# Substitutions in an antibody Fv against an isomerase

Target isomerase: MENIKSIEETIITYTSTWNETEHEAILEKISKCWAPEGTYTDRLTDTITGPNAITDLIISSYGQMGPRKFQVLAEPQTHHQSGRFRWLAIRPEGYPVEGMDYFEFDSENRITRIIGFF

Starting Fv: VH: EVQLVQSGAEVKKPGESLKISCKGSGYTFGSNLVGWVRQMPGKGLEWMGIIYIITGKTRYSPSFQGQVTISADKSITTAYLQWSSLKASDTAMYYCARDGDPLKPDGMALWGQGTLVTVSS VL: DIVMTQTPLSSPVTLGQPASISCRSSQSLLESDGFISLSWLQQRPGQPPRLLIYEASKRTSGVPDRFSGSGAGTDFTLKISRVEAEDVGVYYCMQRWLLPVTFGGGTKVEIK

A model of the two together, with the target as the first chain:
Amino acid sequence: MENIKSIEETIITYTSTWNETEHEAILEKISKCWAPEGTYTDRLTDTITGPNAITDLIISSYGQMGPRKFQVLAEPQTHHQSGRFRWLAIRPEGYPVEGMDYFEFDSENRITRIIGFF
Amino acid sequence: EVQLVQSGAEVKKPGESLKISCKGSGYTFGSNLVGWVRQMPGKGLEWMGIIYIITGKTRYSPSFQGQVTISADKSITTAYLQWSSLKASDTAMYYCARDGDPLKPDGMALWGQGTLVTVSS
Amino acid sequence: DIVMTQTPLSSPVTLGQPASISCRSSQSLLESDGFISLSWLQQRPGQPPRLLIYEASKRTSGVPDRFSGSGAGTDFTLKISRVEAEDVGVYYCMQRWLLPVTFGGGTKVEIK
């Protein structure tokens, strides 16, 4: 099913891509939940745009940092086509990282902006 | 306004069980990772482990693995540190700590007031 | 485990004079992901630890600017430009790059 029916499903799908290692699998999922001009920014990443750039970031992050597992901690809080969600990244030998993403989305539940904080 | 409030001081005998608590109060939006730190009398700080309150997942320092149990009750935003059989060498101050703000991951900006545990015959 | 070595163990300081505390980690506290996972804690007599500095050089809100942190890799320094009576206590460096989280042995700052 190409259309995601809820923003909760969007955030779960998006977060699951950070736990993938195969470029094509990541891009397929990202293309379903990410707007063509959607942007991503965090403390380590200057603003990048579009599904291909996000996919490349995810791959690069895994290759540089090694195994880790991201987990959404609760349902997103949303209002007026924007929201936030909390996440946990577990590294086998490292201290876990807890963070939060602010996001915006369109009427088709695709991400138009994420700003990550951690 | 955001605080970590620990349960009160305890005086116990060797072999007794004990469960002490650390409750978040004030603003509820914050880190779900709670760490426990031991400070033996006149000594430095020792990290015991962490728990993620929402999921109950734990990671222990190797020195404390199997010696204590860290747990949580997510419905009341509370973490626990528990012994099944106390020893005199468990006499120490126990602190809980966590990040103050998930938007500024500042490495244990919030500390509980401490729980003094005294174990003696 | 990452070993954190602090020097000196004791730093008696004349009021108003500077103090400098060194912390060395047994391995790099990593900059490949953009973080320096090094913090400085202050513990005043009878009180819980208080976070002063995180990410090696960033002061926590409410910490006076006479406290400064510096360093990268394995060598870190906490400086107090002018020691005041309220600065008496034990100072710890802490790493949380790798588990277990580890602390330095502490440096006692006192007025002589």
């Amino acid at each position: 099913m190409e259309n995601i029916k809820s923003i909760e499903e969007t955030i779960i799908t998006y977060t699951s891509t950070w736990n993938e290692t195969e470029h094509e699998a990541i891009l397929e999922k990202i293309s379903k939940c990410w707007a063509p001009e959607g942007t991503y920014t965090d403390r380590l990443t200057d603003t990048i745009t579009g599904p291909n750039a996000i996919t490349d970031l995810i791959i690069s992050s895994y290759g540089q940092m090694g195994p880790r597992k991201f987990q959404v901690l609760a349902e997103p809080q949303t209002h007026h086509q924007s929201g936030r969600f909390r996440w946990l990244a577990i590294r086998p030998e490292g201290y876990p990282v807890e963070g939060m993403d602010y996001f915006e989305f369109d009427s088709e539940n695709r991400i138009t902006r994420i700003i990550g904080f951690f | 306004e955001v605080q970590l409030v620990q349960s009160g001081a305890e005086v116990k005998k060797p072999g007794e069980s004990l469960k002490i608590s650390c409750k978040g109060s004030g603003y509820t939006f914050g880190s779900n990772l709670v760490g426990w730190v031991r400070q033996m009398p006149g000594k430095g700080l020792e990290w015991m482990g962490i728990i993620y309150i929402i999921t109950g997942k734990t990671r222990y320092s190797p020195s404390f693995q199997g010696q204590v149990t860290i747990s949580a009750d997510k419905s009341i935003t509370t973490a626990y540190l528990q012994w099944s059989s106390l020893k005199a060498s468990d006499t120490a101050m126990y602190y809980c700590a966590r990040d103050g703000d998930p938007l500024k991951p500042d490495g244990m900006a919030l500390w509980g007031q401490g729980t003094l545990v005294t174990v003696s015959s | 485990d990452i070993v954190m070595t602090q020097t000196p163990l004791s730093s008696p300081v004349t009021l108003g004079q500077p103090a400098s505390i060194s912390c060395r980690s047994s391995q790099s506290l990593l900059e490949s992901d953009g973080f320096i996972s090094l913090s400085w804690l202050q513990q005043r007599p009878g009180q819980p630890p208080r976070l002063l500095i995180y990410e090696a050089s960033k002061r926590t809100s409410g910490v006076p600017d006479r406290f400064s942190g510096s360093g990268a890799g394995t060598d870190f320094t906490l400086k107090i430009s002018r020691v005041e009576a309220e600065d008496v206590g034990v100072y710890y460096c802490m790493q949380r790059w790798l588990l277990p989280v580890t602390f330095g042995g502490g440096t006692k700052v006192e007025i002589k």

The site spans target strands carrying Q71, L88, I90 and E98, the loop from R91 to P96, and a patch around R43 and F118. Binder residues take the prefix H: (heavy chain) or L: (light chain), and unprefixed residues belong to the target. Numbering is sequential along each chain and follows no antibody scheme.

All structures, gains, losses and ties described here are computed estimates, not measurements. Each mutant is compared with the parent, the best design up to that point.

1. What does H:K57A do to predicted affinity? Nothing meaningful, so the parent stays. In CDR-H2, the lysine hydrogen-bonds to Q71 and rests against I90, whereas alanine makes no lasting contact. L:F35 also loses touch with F118. The lysine's contacts appear to contribute little.

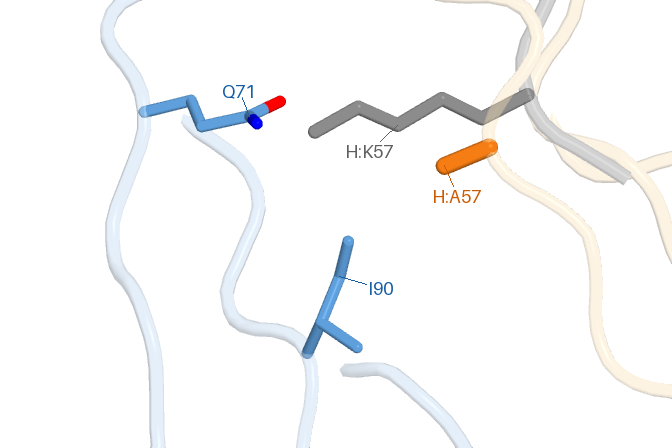
H:K57A near Q71 and I90, with the old side chain gray, the new one orange and target residues blue. Each close-up shows one of several predicted models, with close polar atoms joined by dashes; only those that persist from model to model count as bonds in the text.

2. If we introduce L:R96Y and L:W97E, should we expect improvement? No, expect a decline, and both are dropped. In the parent's CDR-L3, L:R96 hydrogen-bonds to and lies against Y95, while L:W97 leans on R91 and uses its backbone to bond with R91 and Y95. The mutant cannot be placed reliably on the target, and neither substitution can be blamed alone.

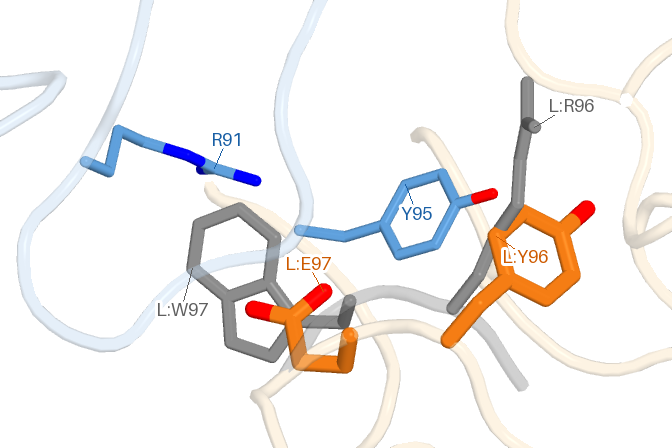
L:R96Y and L:W97E beside R91 and Y95.

3. True or false: L:E55D is predicted to favor binding. False; modelled binding is about the same, and the parent stands. Shortening this CDR-L2 side chain removes its salt bridge to R43. Possibly in compensation, L:K58 no longer holds its positive charge near R43, and H:P102 meets E98.

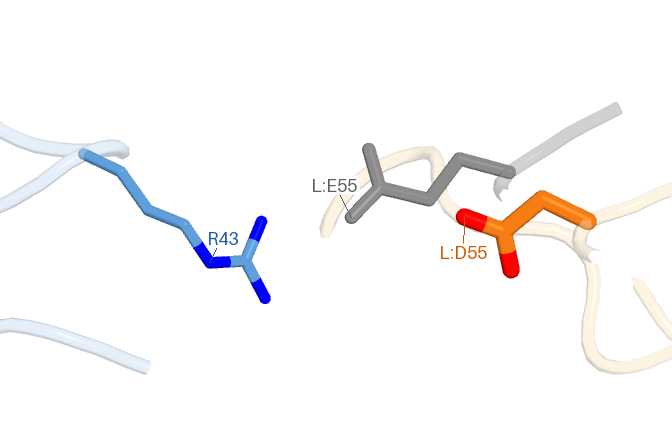
L:E55D near R43.

4. Does the L:L98E mutant lose predicted affinity? Yes, a great deal, so leucine stays. This CDR-L3 residue only grazes R91, E93 and G94, and the mutant has no dependable modelled position, so contacts do not explain the size of the loss. Repulsion from E93 is one possibility.

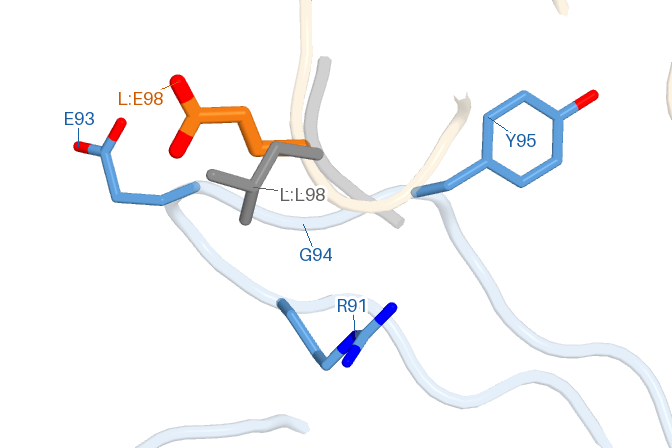
L:L98E with R91, E93, G94 and Y95.

5. Is L:L99D expected to bind more tightly or more loosely than the parent? Far more loosely, and it is discarded. In CDR-L3, the leucine lies against G94 and Y95 and shares a backbone hydrogen bond with E93. With aspartate, the binding arrangement is uncertain. It plausibly gives up nonpolar packing and brings a like charge toward E93.

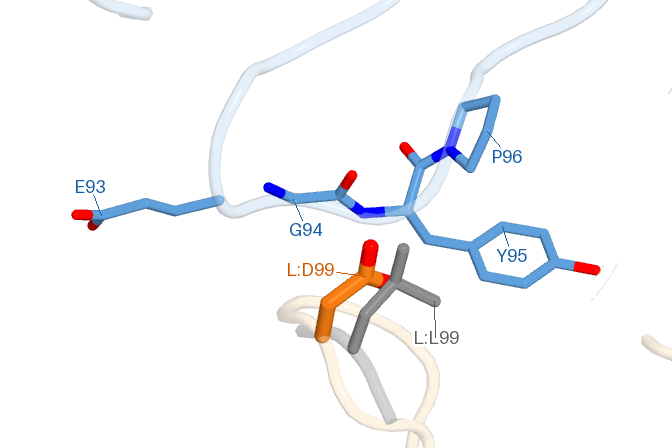
L:L99D along E93, G94, Y95 and P96.

6. If we make L:F35R, do we lose affinity? No, a gain is predicted, and this mutant becomes the parent. The CDR-L1 phenylalanine touches R43, L44 and F118. Arginine stays against R43, despite their like charges, and hydrogen-bonds to the F118 backbone. L:D33 replaces L:E55 as the salt-bridge partner of R43, L:K58 is no longer near R43, and H:P105 leaves F118. The new polar arrangement may outweigh the repulsion.

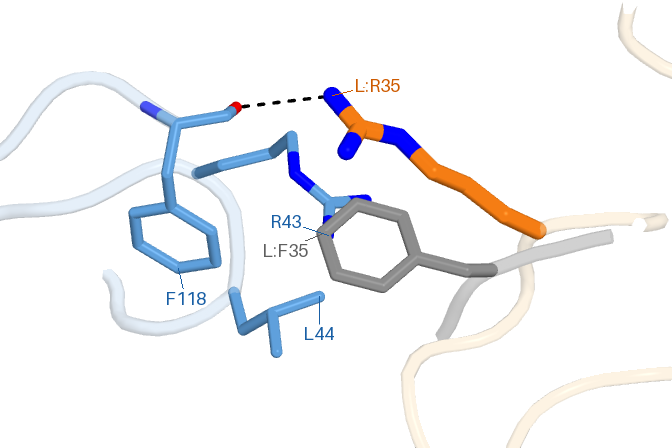
L:F35R among R43, L44 and F118.

7. What do H:F29L and H:Y52H together do to computed affinity? They raise it, and both enter the parent. H:29, in CDR-H1, only skims the target either way. In CDR-H2, tyrosine contacts L88, I90 and P96, while histidine contacts L73, L88 and E98 and hydrogen-bonds to E98. Further hydrogen bonds join the H:G30 backbone to R86, H:N32 to E98 and H:K57 to Q71. Better polar pairing may explain the gain, but neither substitution is tested alone.

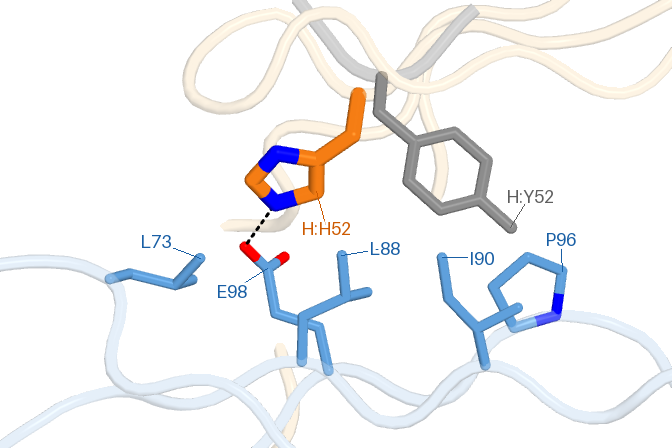
H:Y52H with L73, L88, I90, P96 and E98.

8. Should we expect H:H52N with H:K57Y to improve the binder? No, expect no meaningful change, so the parent is retained. Asparagine keeps the E98 hydrogen bond and the L88 contact but loses histidine's packing against L73 and E98. Tyrosine gives up lysine's Q71 bond and covers L88, I90 and P96. Nearby, H:L33 reaches L88, H:I54 reaches L73 and H:T55 bonds to Q71, while H:N32 loses a bond to E98. Gains and losses may cancel.

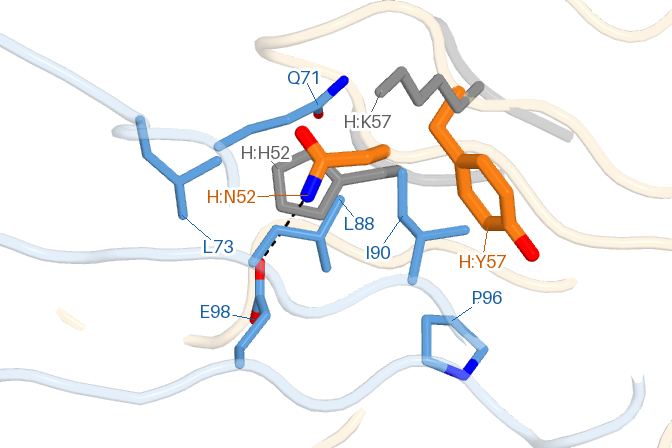
H:H52N and H:K57Y with Q71, L73, L88, I90, P96 and E98.

9. True or false: H:K57Y alone is predicted to favor binding. True, and it is carried forward. Tyrosine keeps the I90 contact and adds P96, although the Q71 hydrogen bond goes, as do bonds from H:N32 to E98 and from H:R59 to the R91 backbone. A ring seems to suit this nonpolar patch better than lysine or alanine. By comparison, H:H52N appears to have offset this benefit in the previous mutant.

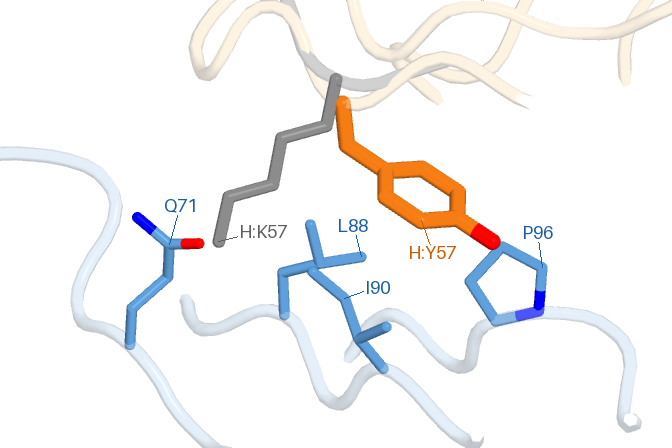
H:K57Y near Q71, L88, I90 and P96.

10. Does the H:T55I mutant lose affinity? No, predicted affinity is preserved, and the parent is unchanged. Threonine in CDR-H2 sits against Q71 and L88. Isoleucine also reaches L73, but that extra nonpolar contact seems to add little.

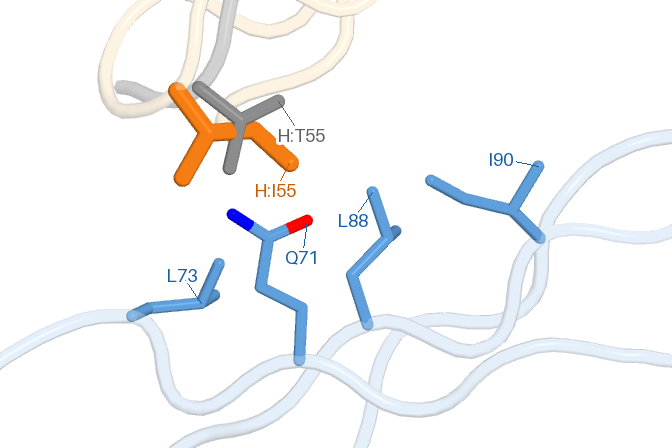
H:T55I beside Q71, L73, L88 and I90.

11. With L:R35K and L:W97K, is modelled binding tighter or looser? Neither, and the pair is set aside. L:K35 remains near R43 but lacks arginine's packing and its bond to F118. L:K97 loses the backbone bond to Y95 and merely brushes the loop, while L:L98 settles against E93. The lost contacts seem dispensable, at least in this combination.

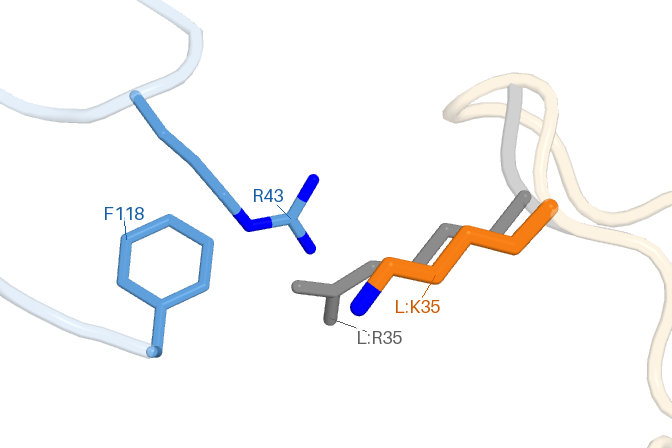
L:R35K near R43 and F118.

12. If we make H:L29N, do we lose affinity? No, computed affinity holds, though without a gain the parent keeps leucine. Leucine has no stable target contact here and asparagine scarcely reaches R86, which suggests a tolerant position at the rim.

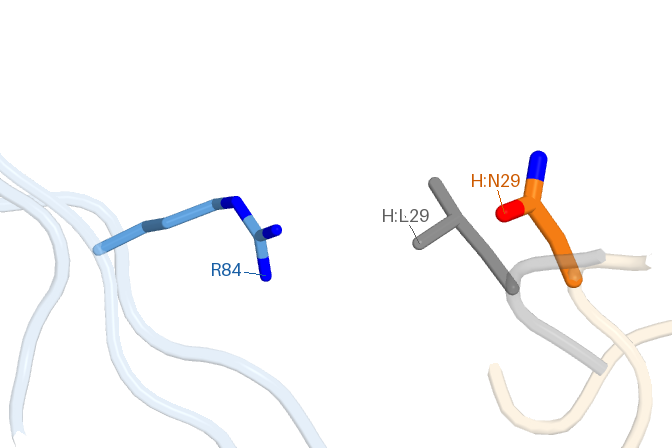
H:L29N shown with R84.

13. What do H:N32S and H:H52L do to predicted affinity? They lower it, and neither is kept. In CDR-H1, serine loses asparagine's backbone hydrogen bond to E98. Leucine retains histidine's contacts with L73 and L88 but none with E98. H:T55 also parts from Q71 and L88, while L:W97 regains its hold on R91. Loss of the E98 bonds is a likely cause, though the two substitutions' shares cannot be separated.

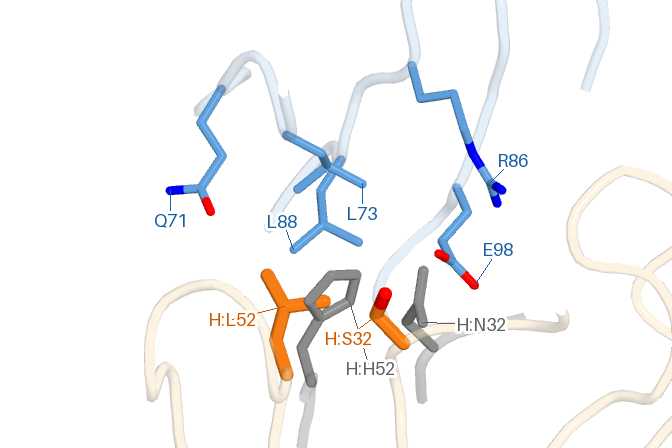
H:N32S and H:H52L with Q71, L73, R86, L88 and E98.

14. If we introduce L:S32V, should the binder improve? No, expect about the same, and serine stays. This CDR-L1 residue lightly touches Q64 and M65, and valine only grazes Q64, probably too little contact to matter.

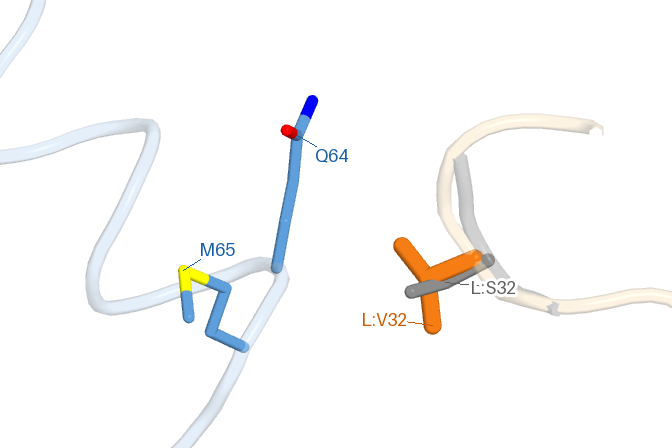
L:S32V near Q64 and M65.

The best design overall is mutant 9, which carries H:F29L, H:Y52H, H:K57Y and L:F35R and is predicted to bind far better than the start.

Final Fv: VH: EVQLVQSGAEVKKPGESLKISCKGSGYTLGSNLVGWVRQMPGKGLEWMGIIHIITGYTRYSPSFQGQVTISADKSITTAYLQWSSLKASDTAMYYCARDGDPLKPDGMALWGQGTLVTVSS VL: DIVMTQTPLSSPVTLGQPASISCRSSQSLLESDGRISLSWLQQRPGQPPRLLIYEASKRTSGVPDRFSGSGAGTDFTLKISRVEAEDVGVYYCMQRWLLPVTFGGGTKVEIK

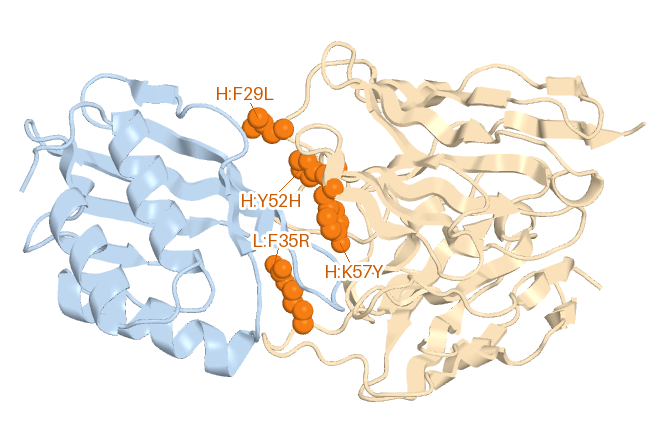
The final complex, with the target pale blue, the binder pale orange and side chains that differ from the start as orange spheres.

Over the target's strands, the predictions favor hydrogen bonds to E98 set among nonpolar contacts. H:S31, the H:N32 backbone and H:H52 supply those bonds, with the histidine also fitting against L73 and L88. An aromatic side chain at H:57 suits I90 and P96, and H:L103 covers M100 and F117. Near R43, they favor arginine over phenylalanine at L:35, with L:D33 as the acidic partner. Lysine there is tolerated in the one pairing tried.

Along the loop from R91 to P96, they favor keeping L:R96 against Y95 and leucines at L:98 and L:99. The main thing to avoid is an acidic side chain in this part of CDR-L3, followed by changes that strip the E98 bonds from H:32 and H:52 together. The single substitutions tried at H:29, H:55, L:32 and L:55 make little predicted difference.